Nanobody substitutions against an Acidobacteriota protein

The target was the carboxypeptidase regulatory-like domain-containing protein from an Acidobacteriota bacterium.

Target sequence: MKFGFNSKVQVGPDVYDVQTEERGASHPFIDTLVLMQGRVVYRHRTSYEDLAASGAMDQAILRARVEKQHRDILEALRAGVLSLEKAAPSQGAGIAVKLLNAGSWLHSGHVTLDIEVSSKGGGKPVTGAKVEVFVEGGEGAPESYFAHTDAAGRTSLHFPFPTLVEPSMGALVIRAQVAEALGELRYQLKPKPNR

Starting nanobody sequence: QVQLVESGGGLVQTGDSLRLSCAASGRTFSNYIMGWFRQAPGKERELVAAINGSGSGAYYADFAKGRFTISRDNAKNMLYLRMSSLKPEDTAVYYCAALDKGYNVFDAGDYDYWGQGTQVTVSS

The two are predicted to dock like this:
Amino acid sequence: MKFGFNSKVQVGPDVYDVQTEERGASHPFIDTLVLMQGRVVYRHRTSYEDLAASGAMDQAILRARVEKQHRDILEALRAGVLSLEKAAPSQGAGIAVKLLNAGSWLHSGHVTLDIEVSSKGGGKPVTGAKVEVFVEGGEGAPESYFAHTDAAGRTSLHFPFPTLVEPSMGALVIRAQVAEALGELRYQLKPKPNR
Amino acid sequence: QVQLVESGGGLVQTGDSLRLSCAASGRTFSNYIMGWFRQAPGKERELVAAINGSGSGAYYADFAKGRFTISRDNAKNMLYLRMSSLKPEDTAVYYCAALDKGYNVFDAGDYDYWGQGTQVTVSS
Repeated sequence: MKFGFNSKVQVGPDVYDVQTEERGASHPFIDTLVLMQGRVVYRHRTSYEDLAASGAMDQAILRARVEKQHRDILEALRAGVLSLEKAAPSQGAGIAVKLLNAGSWLHSGHVTLDIEVSSKGGGKPVTGAKVEVFVEGGEGAPESYFAHTDAAGRTSLHFPFPTLVEPSMGALVIRAQVAEALGELRYQLKPKPNR
Repeated sequence: QVQLVESGGGLVQTGDSLRLSCAASGRTFSNYIMGWFRQAPGKERELVAAINGSGSGAYYADFAKGRFTISRDNAKNMLYLRMSSLKPEDTAVYYCAALDKGYNVFDAGDYDYWGQGTQVTVSS
């Protein structure tokens, strides 16, 4: 059940299209794109996992959040405080997340992640990227763990593996963000072979 | 590299006005998008207002519209926040911040340079 807003905005000589939409409860994010002549020049994303986790949440509250984000971006665009892309980088000018120890990240009930973040366009390390890690499939809202990448675009995280309530729905999620650029790496957790 | 120093905070009464100042070092002040953030006890830092490098356009959070004005004087390397019709809910530490290499004007984590903050307390 997708919901969104679209606006056309003139700022001086330039005309922008602004599109805001939510992607449904399985991907509880509100995405806003600002486009000039079909080219994305700015992207803003927020989460509504807090609303999705509360169950009987009114759809009107979600719609108000989508509308507020859309309005906030329109106002910031008109104010000239958005860092718009001047070169025509595509949406693929994002970042890539790599798990360096993909075969050995879970040991004795603890998660150890050696993470590398790089630019997709040139493969260069991304310093200071905000990395968020969590495990889906546990009780309630997942606990998030955070780090920032070093000069080599690397960081490590260590945390206890949560007890899963629905093992077949479990996933390890690694997200990295620098400005509006997002990268995500997702590993579906397989049920342990106890038969 | 930029150093930021806030001043002008204090204890005021509901309905009062107050002007915060932020002195910036460095010759590139006019290149930065500047923001005022606030942090009330037990809450996350939130954007109050942001202003473009020339000072020609500004964004305001909903709670600030009609009551607060962000401005800058690039010749003096100064950023200001004029607050009027103050409410107890405006009680917070106020920070000025500069966006240099960051992207998301709404995210405190994207701002590269920060002042140490100035306390504003609004009594009922």

All structures, and all verdicts on whether a change helped, hurt or maintained binding, were computed rather than measured.

1. The F106L mutant, in the binder's CDR3, was predicted to bind far worse. F106 had packed against target H44, D72 and I73, and with leucine the binder could not be placed reliably. Leucine is also hydrophobic, so this patch probably needed the size or flat face of the ring.

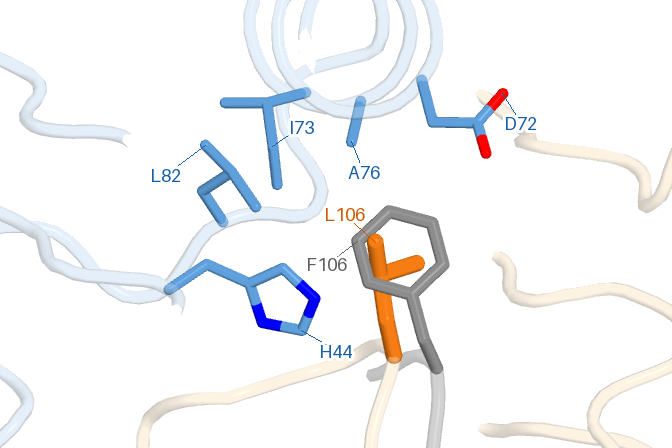
F106L beside target H44, D72, I73, A76 and L82, with the old side chain gray, the new one orange and target residues blue. Only one of the repeated predictions is pictured each time, with dashes for its possible hydrogen bonds; only those that persist from model to model count as bonds in the text.

2. D110Y in CDR3 improved predicted binding, and this mutant became the parent sequence. Neither side chain held a steady target contact, but the binder shifted. Its G102 backbone gained hydrogen bonds to target S83, while its Y103 exchanged packing on target Y42 and a bond to the R43 backbone for a backbone hydrogen bond to Y42. The benefit therefore appeared indirect.

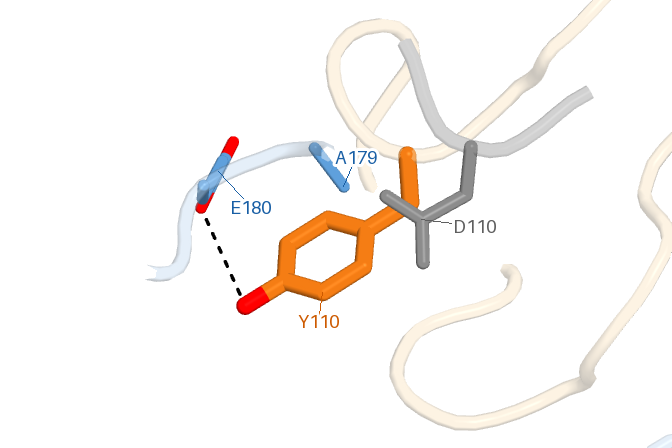
D110Y with target A179 and E180.

3. Combining L99I, N104S and F106S in CDR3 gave a large predicted loss, with no dependable binding mode. Binder L99 had made no steady contact and N104 had only grazed the target, whereas F106 had rested on target H44, D72, I73 and A76. Replacing that ring with a small polar serine was the likeliest cause, although it was not isolated.

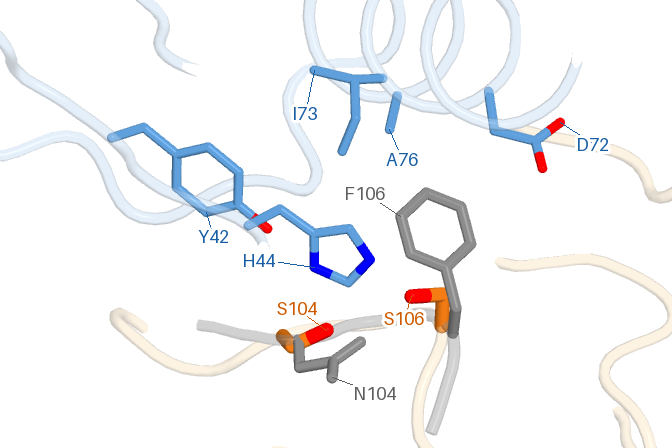
F106S and N104S overlaid on the parent pose, with target Y42, H44, D72, I73 and A76.

4. With Y59T in CDR2, predicted binding was reduced. The tyrosine had hydrogen-bonded to target D72 and lain along the helix at D72, E75 and A76. In a shifted pose, threonine only brushed target E75, A76, A79 and V81, suggesting that it was too short to cover this helical surface.

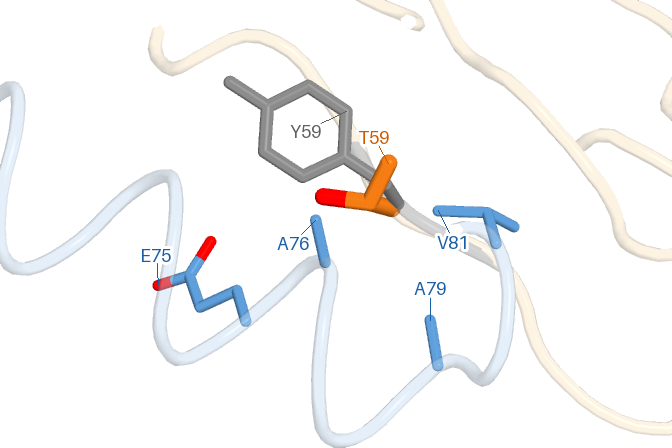
Y59T near target E75, A76, A79 and V81, with the parent overlaid on the new pose.

5. The CDR2 substitution N52V sharply reduced predicted binding and left no credible model of the complex. N52 had hydrogen-bonded to the backbone of target A79. A valine side chain cannot make that bond, so the asparagine may have served as a polar anchor at the end of the helix.

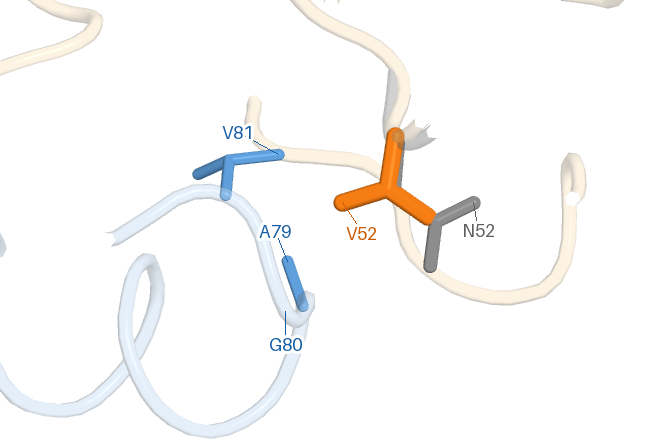
N52V overlaid on the parent pose, with target A79, G80 and V81.

6. A mutant carrying A58V in CDR2 with N104E and G109S in CDR3 was predicted to bind much worse, and its placement was uncertain. Binder A58 had lightly touched target A79, N104 had skimmed target Y42 and H44, and G109 had lacked a steady partner. These sparse contacts did not explain the result.

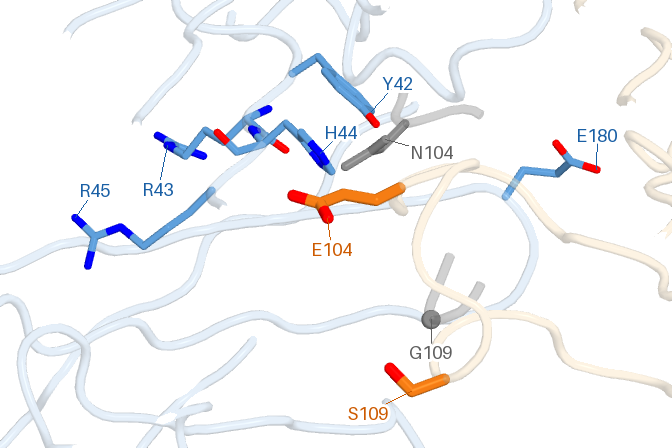
N104E and G109S with target Y42, R43, H44, R45 and E180.

7. Y59R in CDR2, together with K101Y and G102Q in CDR3, brought a large predicted loss and no reliable pose. Arginine removed the ring that had covered the target helix, while glutamine may have restricted the glycine backbone that had bonded to target S83. Binder K101 had only just reached S83. The effects could not be separated.

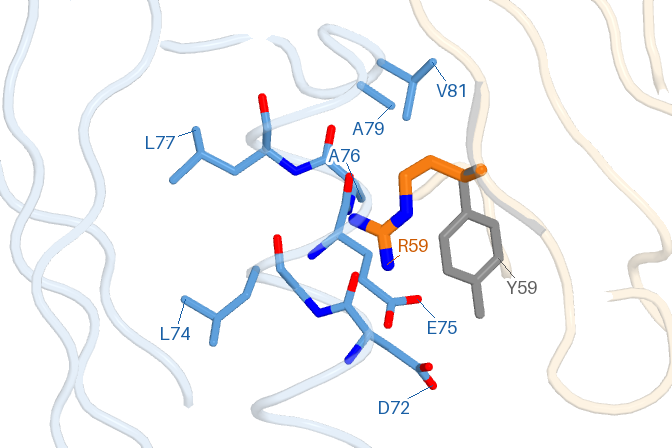
Y59R overlaid on the parent pose, with target residues including D72, E75 and A76.

8. Predicted binding fell steeply with I51V in CDR2 plus G102R and F106Y in CDR3, and no convincing complex emerged. Binder I51 had been marginal, just touching target V81. Arginine might have disturbed the backbone bonds to target S83, or the added hydroxyl at binder position 106 might have fitted poorly against target H44 and the helix.

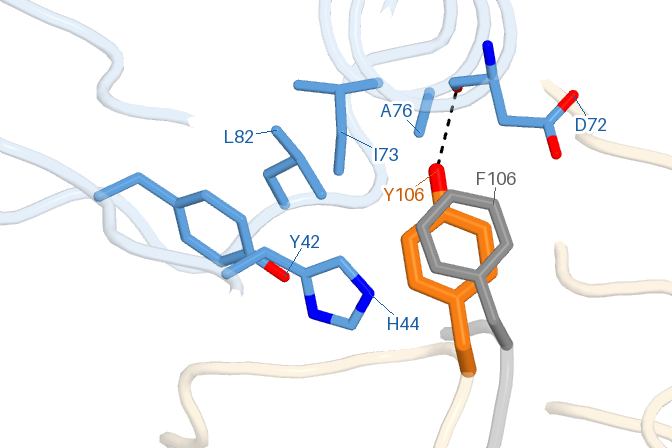
F106Y with target Y42, H44, D72, I73, A76 and L82.

9. F106L, now on the parent sequence carrying Y110, was again predicted to bind far worse. Without the ring against target H44, D72, I73 and A76, the binder had no well-defined position. The bonds gained to target S83 apparently could not compensate.

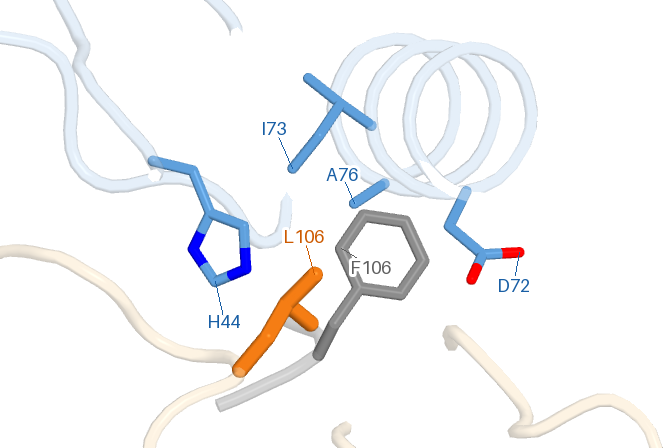
F106L with target H44, D72, I73 and A76.

10. G109E in CDR3 left predicted binding essentially unchanged and was not carried forward. Where glycine had made no steady contact, glutamate formed a salt bridge with target K192. The pose moved, bringing binder Y103 against target A102 and letting binder N104 pack on and hydrogen-bond to target G103. The additional contacts did not amount to a predicted gain.

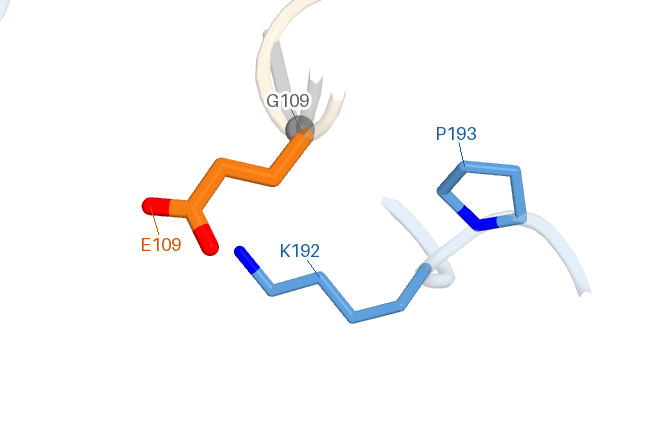
G109E near target K192 and P193, with the parent overlaid on the new pose.

11. The CDR3 substitutions Y103P, F106S and A108S greatly reduced predicted binding, leaving the pose unresolved. Binder Y103 had packed on target S83 and bonded through its backbone to target Y42, while A108 had no stable contact. Proline constrains the backbone and lacks an amide hydrogen, but losing the F106 ring could have been sufficient by itself.

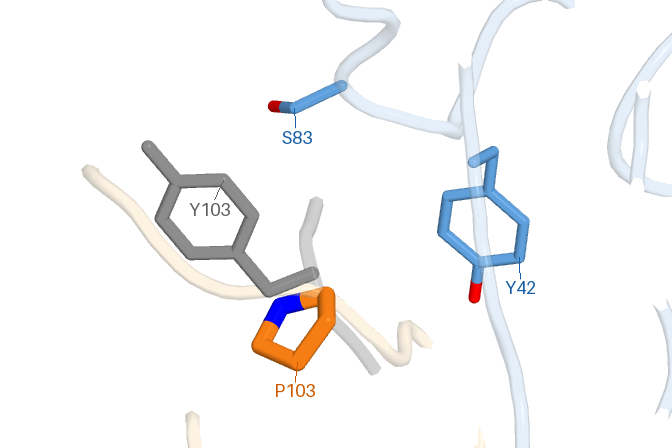
Y103P overlaid on the parent pose, with target Y42 and S83.

12. Y59F in CDR2, with N104G and the reversion Y110D in CDR3, produced a predicted gain, and this mutant became the parent sequence. F59 kept the packing on target D72, E75 and A76 without the hydrogen bond. Whereas N104 had grazed target Y42 and H44, G104 made a backbone-to-backbone hydrogen bond with target S83. Binder position 110 still had no steady contact. As the pose shifted, binder I33 and L99 packed on S83 and Y103 on target L84, while G102 lost its bond to the S83 backbone and Y103 its bond to Y42. Glycine's flexibility plausibly let CDR3 settle along the target loop, though no substitution could be credited alone.

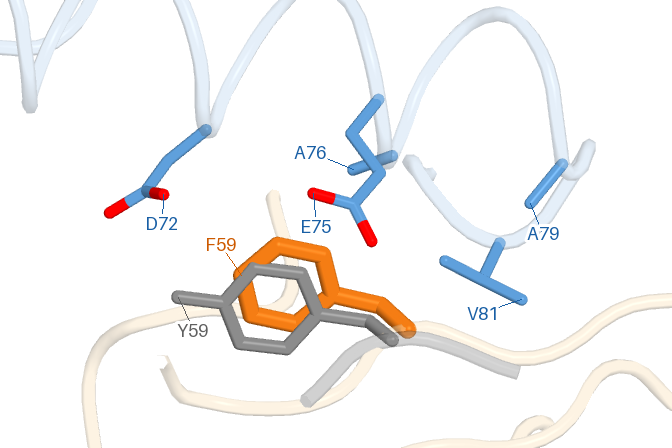
Y59F with target D72, E75, A76, A79 and V81.

13. With A58P in CDR2 and F106L and D107T in CDR3, the mutant was predicted to bind far worse and could not be positioned with confidence. Binder A58 and D107 had made only glancing contacts, but F106 had packed on target H44, D72, I73, A76 and L82. The earlier single mutants made F106L the leading suspect.

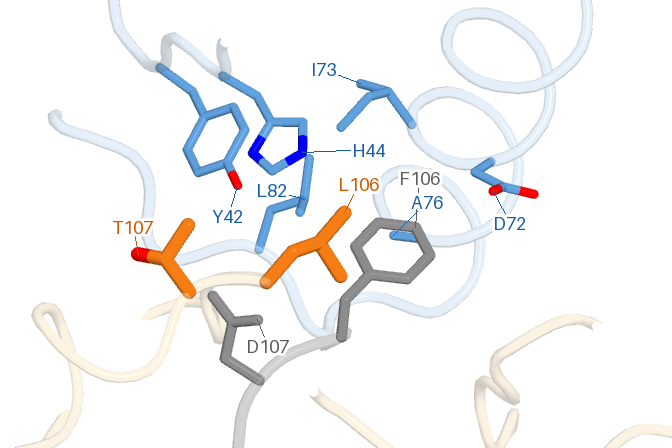
F106L and D107T with target Y42, H44, D72, I73, A76 and L82.

14. F59H in CDR2, alongside K101T and F106V in CDR3, led to a large predicted loss without a trustworthy pose. Binder K101 had no steady partner, whereas both phenylalanines had lain against the target helix. A more polar histidine and a shorter valine probably replaced that packing poorly, though their shares were unknown.

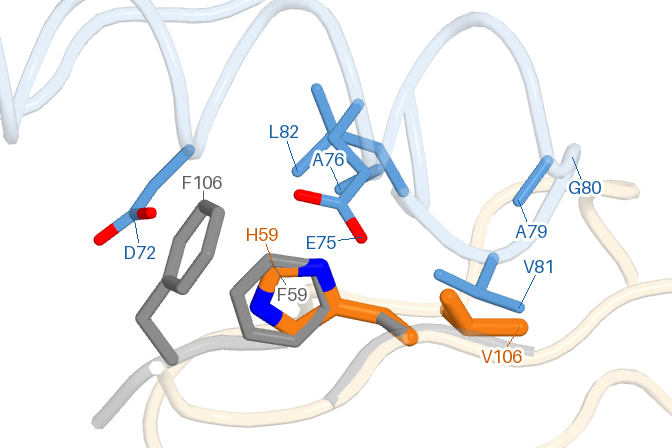
F59H and F106V overlaid on the parent pose, with target residues including D72, E75, A76 and L82.

15. For F59Y in CDR2 with L99I and G104Q in CDR3, predicted binding was greatly reduced. Y59 regained its hydrogen bond to target D72, Q104 bonded to target Y42 and the R43 backbone, and binder A50 packed on target V81. However, the G104 backbone bond to target S83 disappeared, and I99 scarcely reached that serine. Binder I33, Y103 and V105 also lost packing on target S83, L84 and L82, respectively. The looser fit along this loop seemed to outweigh the new bonds.

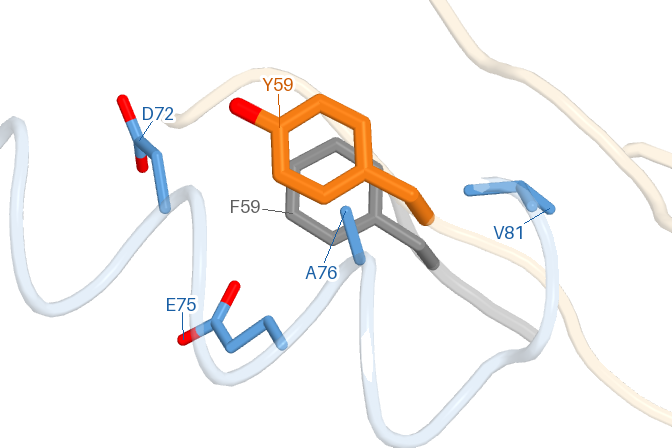
F59Y with target D72, E75, A76 and V81.

16. A58G in CDR2, combined with L99I and G104P in CDR3, was predicted to bind much worse, with no settled placement. Binder A58 had been peripheral, but L99 had packed on target S83 and G104 had bonded to its backbone. Rigid proline may have prevented that arrangement, although the other substitutions could have contributed.

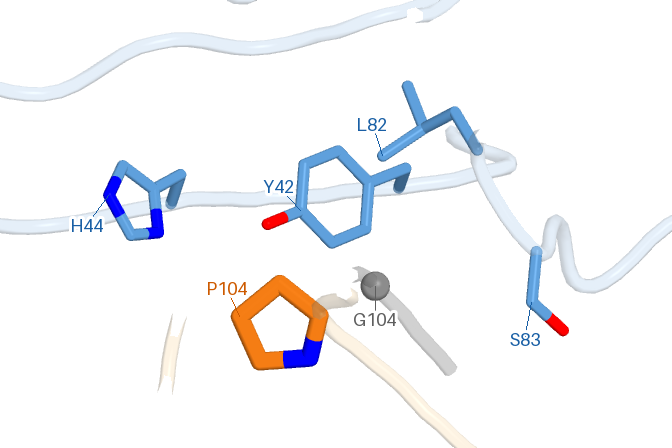
G104P overlaid on the parent pose, with target Y42, H44, L82 and S83.

The best design was mutant 12, which differed from the start only by Y59F and N104G. It was predicted to bind far better than the starting nanobody, with moderate confidence in the modelled interface.

Final sequence: QVQLVESGGGLVQTGDSLRLSCAASGRTFSNYIMGWFRQAPGKERELVAAINGSGSGAFYADFAKGRFTISRDNAKNMLYLRMSSLKPEDTAVYYCAALDKGYGVFDAGDYDYWGQGTQVTVSS

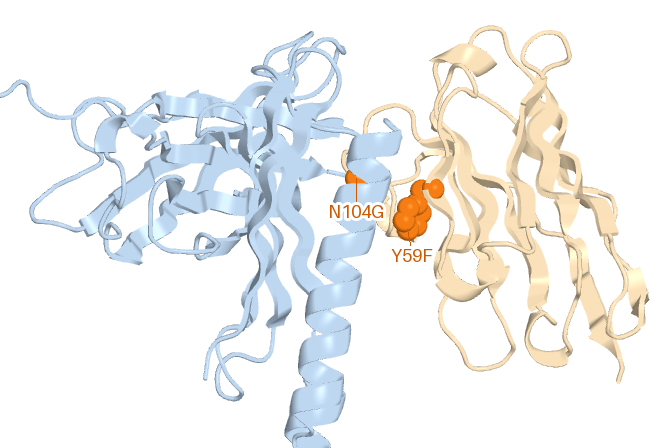
The final complex, with the target pale blue, the binder pale orange and the Y59F and N104G positions as orange spheres.

The predictions favored a binder with aromatic rings against the target helix: phenylalanine at 106, reaching target H44, D72, I73, A76 and L82, and phenylalanine or tyrosine at 59, covering target D72, E75 and A76. They also favored asparagine at binder position 52, bonded to the target A79 backbone. Framework D62 and K65 formed salt bridges with target R71 and E75, but were never varied.

Along the target loop from V81 to E85, the favored design used glycines at 102 and 104 for backbone hydrogen bonds to S83, with packing from binder I33, L99, Y103 and V105. The predictions argued against removing the ring at 59 or 106, or the polar amide at 52. Glutamine, arginine or proline in place of those glycines also looked unfavorable, although that evidence came only from combined substitutions.